Engineer: A phenylalanine juts from the target's β-sheet amid valines and an isoleucine, and our 93-residue minibinder sits over it. The target is a Dabb family protein from Eubacteriales: MMITHVVFFKMKSEALGKTGNENAQELAEKFQKISEKIPGVISTETGHNYNREERFYDMCLNQKFESKEALEKYLVHPLHLKVREFVFQVIDHRIVVDYEFH

The binder starts as: SNGGSSSERRRRLRAYPGILLIFKANEKREELEEKRKKGEISEEEAREMEEEIRELMRDAAEILERNGYDEDERIKVTEEEVREGVKELADYQ

Predicted complex (target, then binder):
């Protein structure tokens, strides 16, 4: 069973001296980079909504993992934990969906 | 189950239409990727498909935010569970 891991991020309007859209771009790049280095990530895609007046998300992370175990190892990987520190500095909130597929 | 009252289960089920839209967005993304590999899609057609994917994900996020996200709890489901839950919701409406 492979896993799809989707995260919808709503960014703070400004954090760390940058706009929400700038921080969303940085966050997306950070996820792309660590995904190349952490085993078990099949794919990593990001989508951006530059119209920040909407209530839902500014950036969406959509990842596929080889297995549930690969996802759990990714979540605790030191590279991911570093990105997570940045996440909590720059986001307002998030929604996480994991689903199993063949 | 954790917080498994009847009313909490119904709230989680109301998120399932949003998750179904994620399934549809991912299917459309795979179609786009296959067409790009085969050289069977123009730049304009690819942009239209990208916009359709974004619209599906926007609608999904709205449904999830309104109906059942939990900042400390991940929504964990199977595709079969989502499809069955959507049918169940339709029966109540």

How do they meet?

Analyst: Every structure and change in binding here is computed, with nothing measured at the bench. Two binder helices cover target Phe8, Val6, Ile95 and Val97, while a binder strand pairs with the target's backbone from Val96 to Glu100. Each candidate carries substitutions in the binder and is compared with the parent sequence, the best design so far.

Engineer: Glu65 rests against target Phe56 and Ile95 and hydrogen-bonds to His93. What does Glu65Phe do?

Analyst: It makes no real predicted difference and is not kept. The ring retains both packing partners but gives up the hydrogen bond, perhaps an even trade.

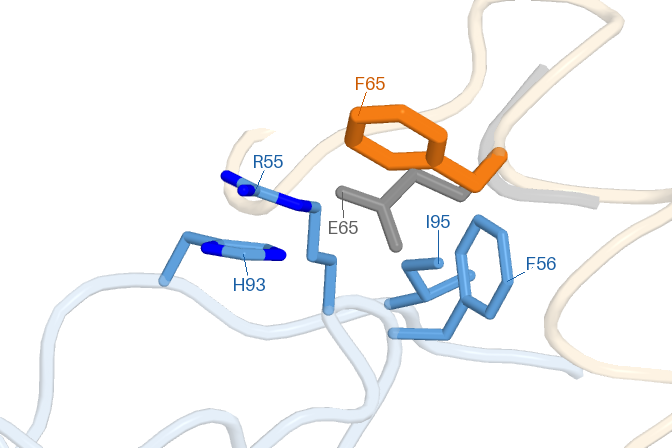
Glu65Phe near target Phe56, His93 and Ile95, with the old side chain gray, the new one orange and target residues blue. Dashes in these pictures mark polar contacts in a single prediction; the text counts only contacts that most of the models share.

Engineer: And Phe23Tyr/Arg29Asn/Glu30Gln/Leu64Met? Phe23 touches target Tyr99, Arg29 and Glu30 form salt bridges with target Glu45 and Lys64, and Leu64 meets target Phe8 and Ile95.

Analyst: That is a large predicted loss. Tyr23 keeps its partner, but Asn29 only hydrogen-bonds to target Glu45, Gln30 finds no lasting contact, and Met64 shifts to target Val97. Lost charge pairing and altered packing may both contribute.

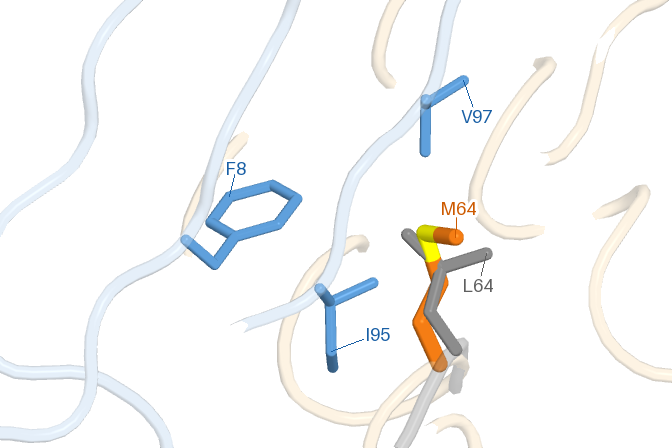
Leu64Met beside target Phe8, Ile95 and Val97.

Engineer: Consider Ile22Met/Glu65Phe/Arg74His/Lys76Ser. Ile22 covers target Val6, Phe8 and Val97, and Glu65 sits as before. Arg74 touches target Val96 and pairs with its Glu72 and Asp98, while Lys76 grazes that aspartate.

Analyst: This candidate outperforms in silico and becomes the parent sequence. Met22 covers the same hydrophobic patch, Phe65 leans on target Phe56, and Ser76 stays peripheral. His74 packs against target Val96 and Asp98, hydrogen-bonding to the latter. Elsewhere, binder Asn26 switches from target Asn62 and Tyr99 to Lys64, and binder Arg58 and Asp72 settle against target Tyr57 and His93, respectively. No single substitution can take the credit.

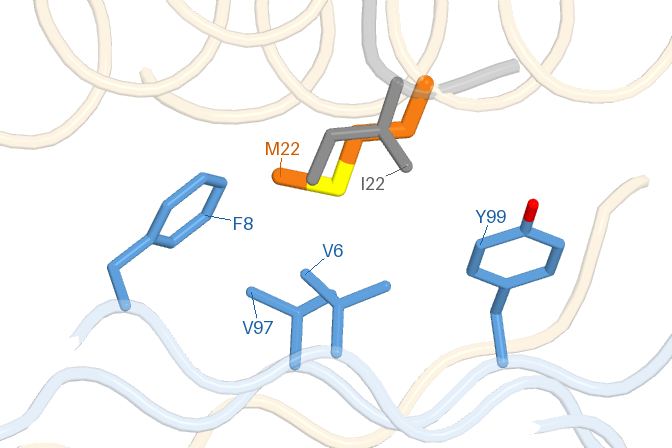
Ile22Met among target Val6, Phe8, Val97 and Tyr99.

Engineer: What about Glu30Asn/Leu64Met/Asp70Glu/Glu71Gln? Glu30 pairs with target Lys64, Leu64 rests on target Phe8, and loop residues Asp70 and Glu71 skim the target around His93.

Analyst: It underperforms badly in silico. Asn30 replaces the salt bridge with a hydrogen bond, Met64 moves to target Ile95, and both new loop residues remain marginal. Binder Asp72 and Glu73 also lose their hydrogen bonds to the backbone of target Arg94, so several causes are plausible.

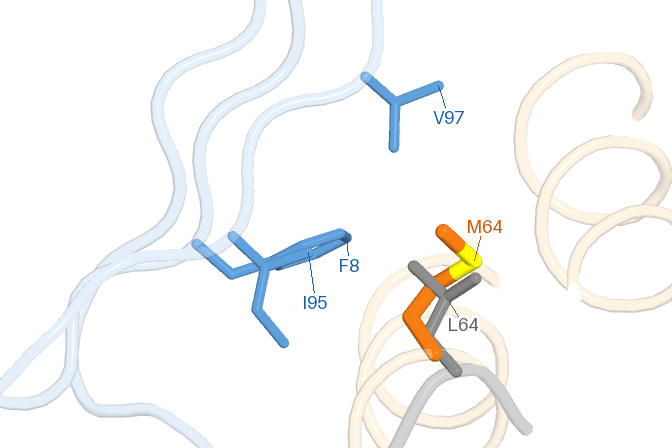
Leu64Met with target Phe8, Ile95 and Val97.

Engineer: Glu71 only brushes target His93, Arg94 and Ile95. How does Glu71Asn fare alone?

Analyst: The result is a predicted loss. Asn71 still hardly meets the target, but the backbone pairing with target Arg94 passes from binder Glu73 to Asp72. This position may matter by shaping the loop that leads into the strand.

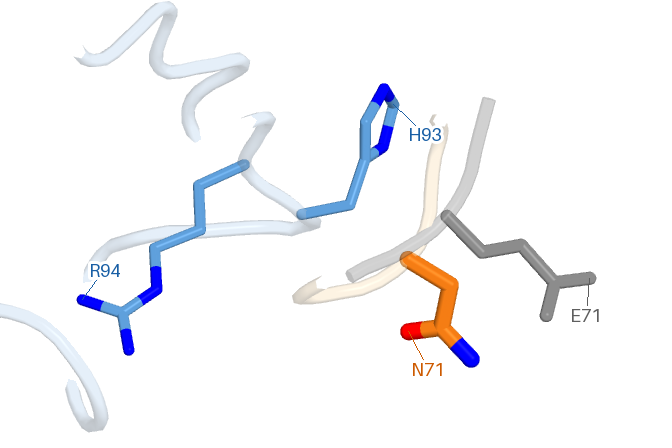
Glu71Asn near target His93 and Arg94.

Engineer: Leu64, on the second helix, lies against target Phe8. What happens with Leu64Phe?

Analyst: A large predicted loss follows, although Phe64 reaches target Phe8, Ile95 and Val97. Binder Glu79 loses its backbone bond to target Glu100, and binder Glu33 approaches the like-charged target Glu45. The bulkier ring probably nudges the binder out of place, so touching more need not mean fitting better.

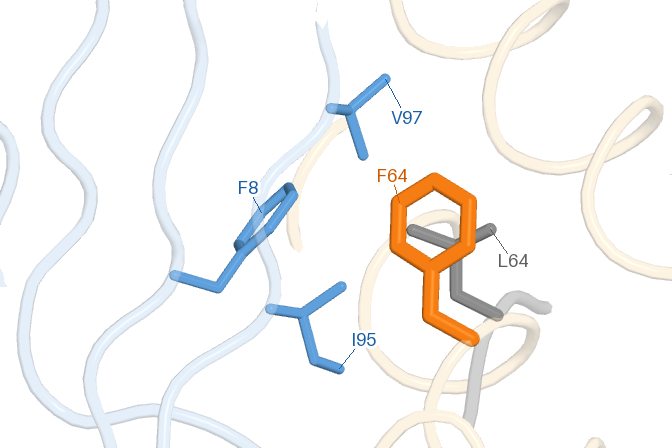
Leu64Phe facing target Phe8, Ile95 and Val97.

Engineer: On the first helix, Ile19 contacts target Val97. What of Ile19Leu?

Analyst: In silico it underperforms by a wide margin. Leu19 still meets that valine, yet binder Asp72 and Glu73 let go of the backbone of target Arg94. The two side chains are isomers, which suggests that shape matters here beyond hydrophobicity.

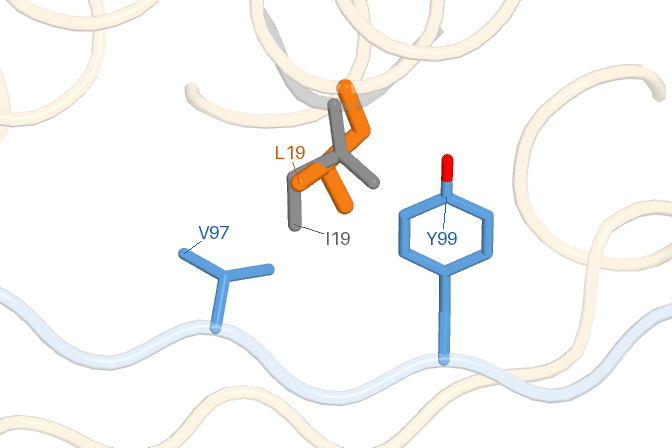
Ile19Leu beside target Val97 and Tyr99.

Engineer: In the strand, His74 touches target Val96 and hydrogen-bonds to Asp98. How does His74Val compare?

Analyst: It brings a predicted loss. Val74 keeps only the contact with target Val96. Valine generally suits strands, but its side chain cannot hydrogen-bond to an aspartate, which may be the cost.

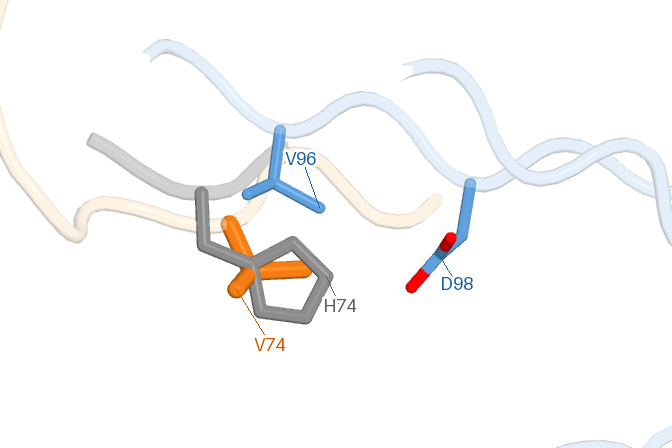
His74Val opposite target Val96 and Asp98.

Engineer: Phe65 lies on target Phe56. What if Phe65Glu restores the original residue?

Analyst: The prediction is essentially unchanged, and Phe65 stays. Glu65 packs against the same ring, so this position apparently has no need to be aromatic.

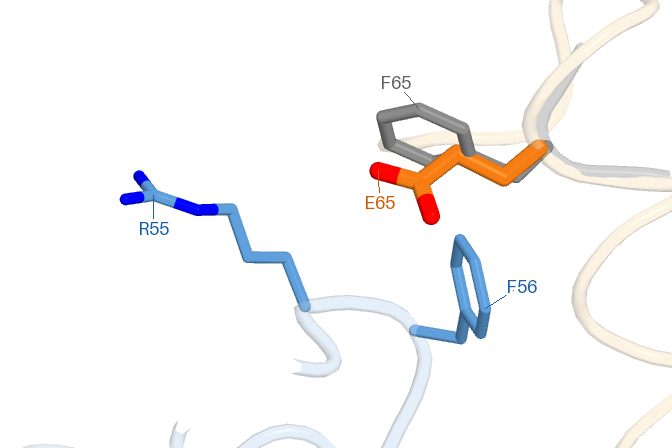
Phe65Glu near target Arg55 and Phe56.

Engineer: Take Ile19Trp/Phe23Val/Asn26Ser/Thr78Asn. The old residues contact target Val97, Tyr99, Lys64 and Glu100, respectively.

Analyst: The predicted loss is large. Val23 and Asn78 keep their partners, but Trp19 scarcely reaches target Val97, and Ser26 drops the hydrogen bond to target Lys64. Resizing three side chains on the first helix may spoil its fit, though their effects cannot be separated.

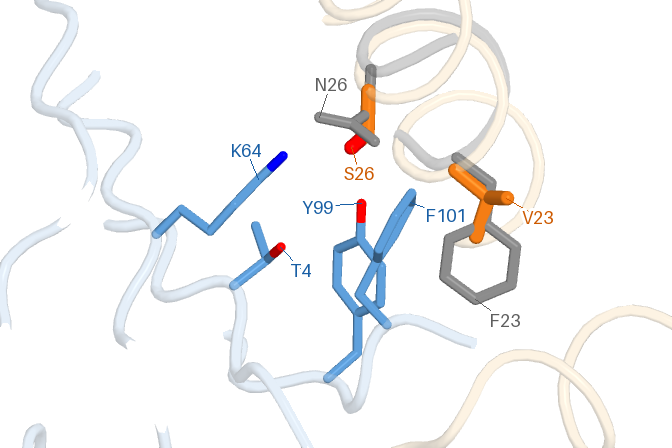
Asn26Ser and Phe23Val with target Thr4, Lys64, Tyr99 and Phe101.

Engineer: In the loop, Asp72 leans on target His93 and hydrogen-bonds to the backbone of Arg94. What does Asp72Ile give?

Analyst: It underperforms severely in silico. Ile72 packs against target Arg94, while backbone bonds from binder Glu73 to target Arg94 and binder Ile75 to target Val96 disappear. The aspartate likely helps secure the start of the paired strand.

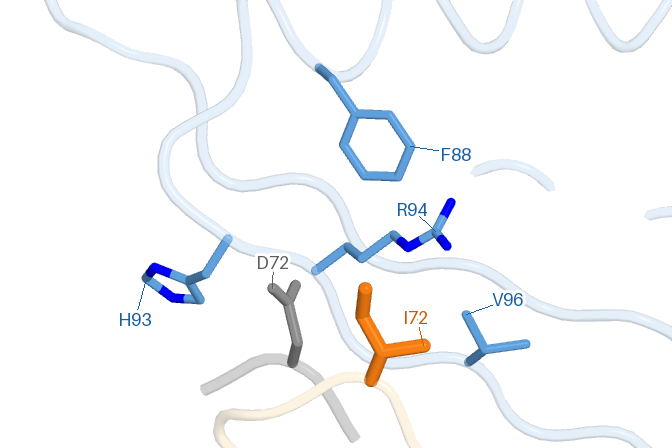
Asp72Ile among target Phe88, His93, Arg94 and Val96.

Engineer: How about Arg58Gln/Glu62His/His74Asp/Ser76Lys? Arg58 contacts target Asn49 and Tyr57, Glu62 meets target Phe56, and His74 engages target Val96 and Asp98, with Ser76 just grazing the latter.

Analyst: Together they produce a steep predicted loss. Gln58 retains only target Tyr57, His62 and Lys76 behave like their predecessors, and Asp74 has no stable contact. Repulsion from target Asp98 is a reasonable suspect, but this candidate does not isolate it.

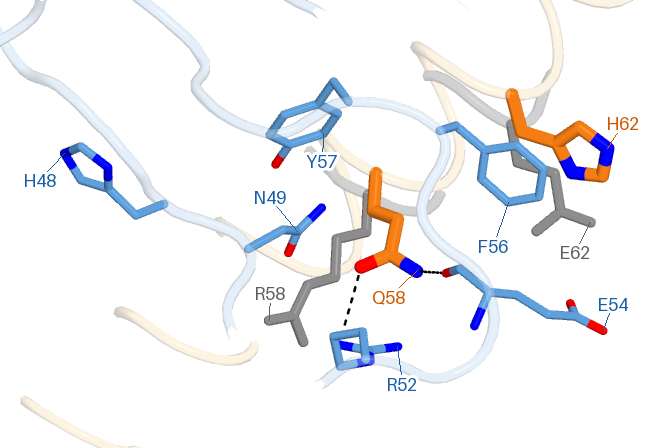
Arg58Gln and Glu62His near target Asn49, Arg52, Phe56 and Tyr57.

Engineer: And Ile19Glu/Arg58Val/Leu64Ile/Ser76Tyr? Ile19 and Leu64 cover target Val97 and Phe8, with Arg58 and Ser76 placed as just described.

Analyst: This candidate greatly underperforms in silico, and its placement is too uncertain to read contacts from. Putting a charge against a hydrophobic patch could be costly, but that is inference from chemistry alone.

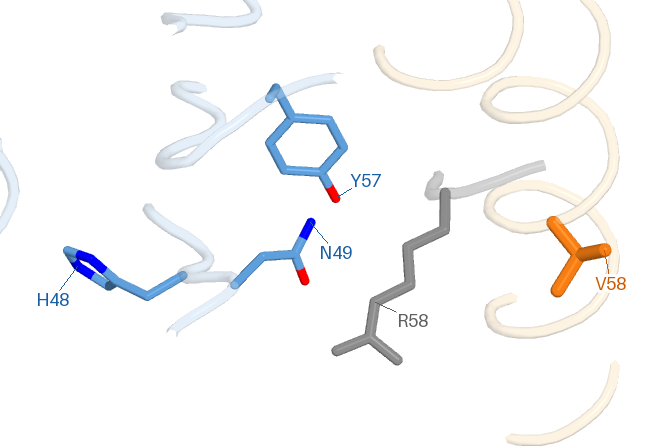
Arg58Val, laid onto the parent sequence's pose, near target His48, Asn49 and Tyr57.

Engineer: Arg58 hydrogen-bonds to target Asn49 and packs against it and Tyr57. What does Arg58Leu change?

Analyst: It comes out level in silico, so Arg58 remains. Leu58 touches target Asn49, Arg52 and Tyr57, and binder Glu55 gains a salt bridge to that arginine. These contacts may offset the missing hydrogen bond.

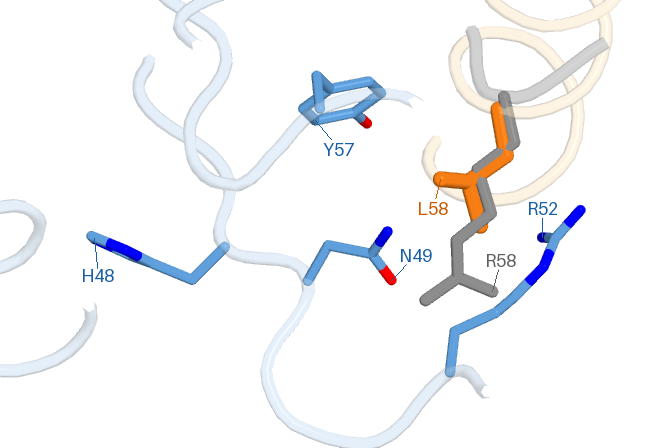
Arg58Leu beside target Asn49, Arg52 and Tyr57.

Engineer: What about Leu64Val, where the leucine rests on target Phe8?

Analyst: There the predicted loss is heavy. Val64 touches target Ile95 instead, and binder Phe65 moves onto target Phe8. Since both shorter valine and larger phenylalanine fare poorly, leucine's size and shape seem matched to this spot.

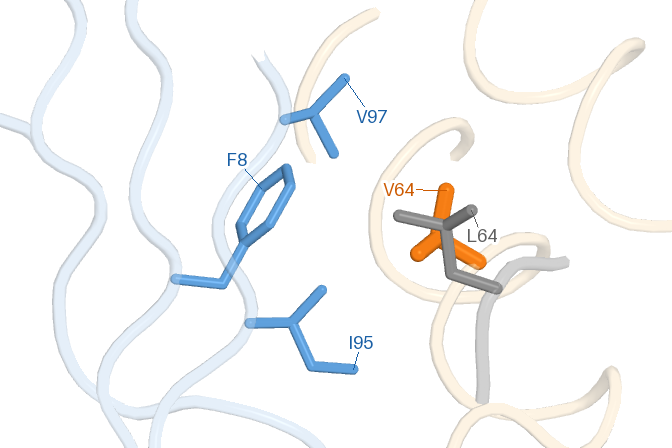
Leu64Val with target Phe8, Ile95 and Val97.

Engineer: Glu73 pairs through its backbone with target Arg94 and Val96. How does Glu73Val do?

Analyst: It underperforms the parent sequence in silico. Val73 preserves that pairing and adds packing against target Ile95, so the contacts do not explain the result.

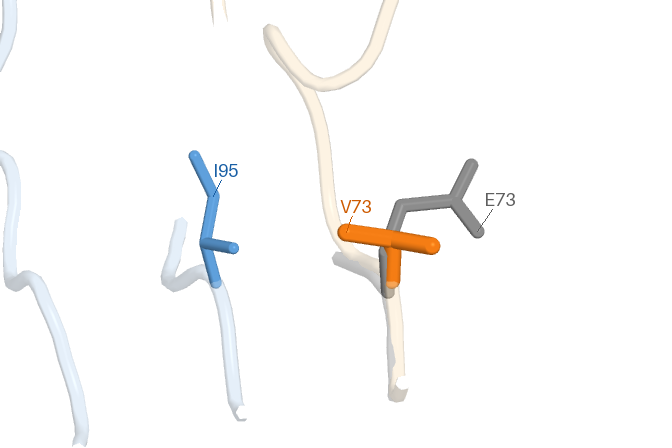
Glu73Val next to target Ile95.

Engineer: Consider Ile19Ala/Phe23Tyr/Asp70Glu/Glu71Asp. Ile19 and Phe23 lie on target Val97 and Tyr99, while the loop pair brushes the target near His93.

Analyst: The combination shows a large predicted loss, with no reliable placement on the target. Alanine may leave a gap over target Val97, though any of the substitutions could contribute.

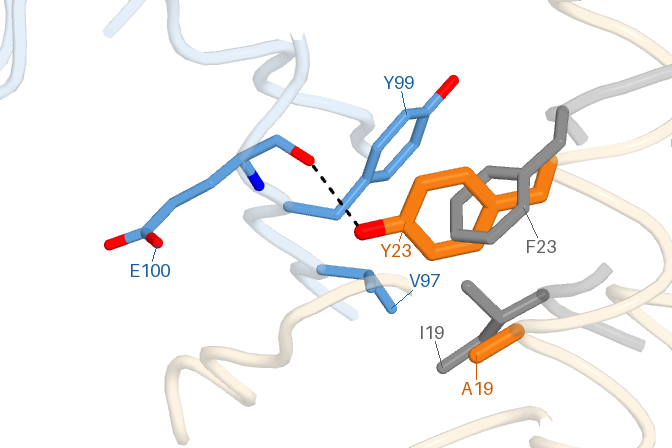
Phe23Tyr and Ile19Ala with target Val97, Tyr99 and Glu100.

Engineer: Asp70 makes only glancing contact with target His93. What comes of Asp70Thr?

Analyst: It yields a predicted gain and is carried forward. Thr70 forms a hydrogen bond to target His93 that involves the backbone. Removing a charge from this acidic loop may help it settle against the target.

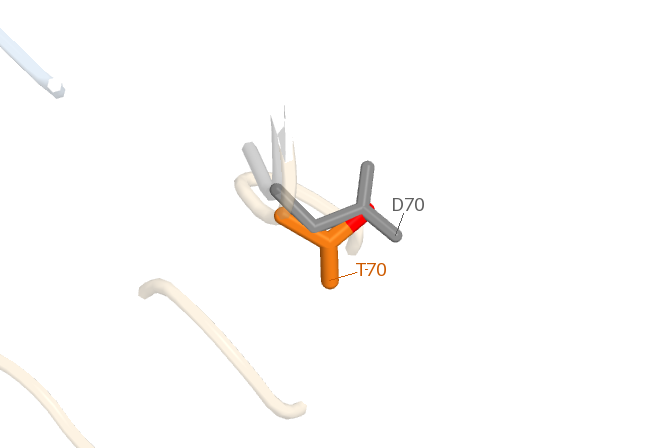
Asp70Thr, with no target residue close enough to be drawn.

Engineer: Which design is best overall?

Analyst: The one carrying Ile22Met/Glu65Phe/Asp70Thr/Arg74His/Lys76Ser. It far outperforms the start in silico, with a confidently predicted interface: SNGGSSSERRRRLRAYPGILLMFKANEKREELEEKRKKGEISEEEAREMEEEIRELMRDAAEILFRNGYTEDEHISVTEEEVREGVKELADYQ

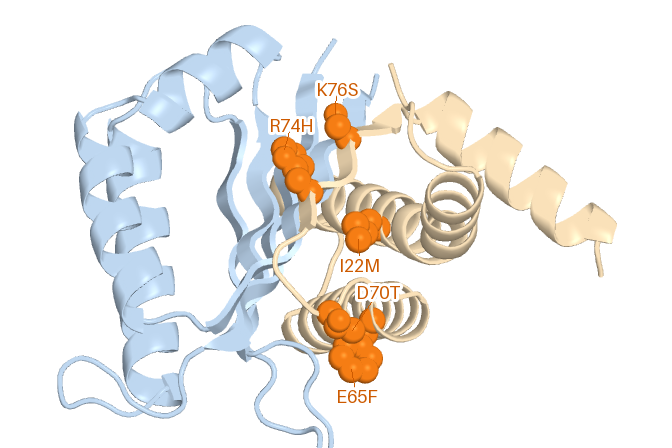
The final complex, with the target pale blue, the binder pale orange and side chains that differ from the start as orange spheres.

Engineer: So what does this target want from a binder?

Analyst: The predictions favor closely fitted hydrophobic side chains over its sheet: Ile19 on target Val97, Leu64 on target Phe8, and Met22 across both and target Val6, with Phe23 on target Tyr99. Alongside, the favored design pairs Arg29 with target Glu45, and Asn26 and Glu30 with target Lys64, although none of these three is varied alone.

They also favor a strand that extends the target's sheet along Arg94 to Glu100. On the binder, that means a loop with Thr70, Glu71 and Asp72 leading into Glu73, then a hydrogen-bonding residue such as His74 opposite target Asp98. Binder positions 58 and 65 are more forgiving, accepting arginine or leucine and glutamate or phenylalanine, respectively.

The predictions argue against reshaping binder Ile19 or Leu64, even conservatively, and against branched hydrophobic replacements at binder positions 72 to 74, even where they add a contact.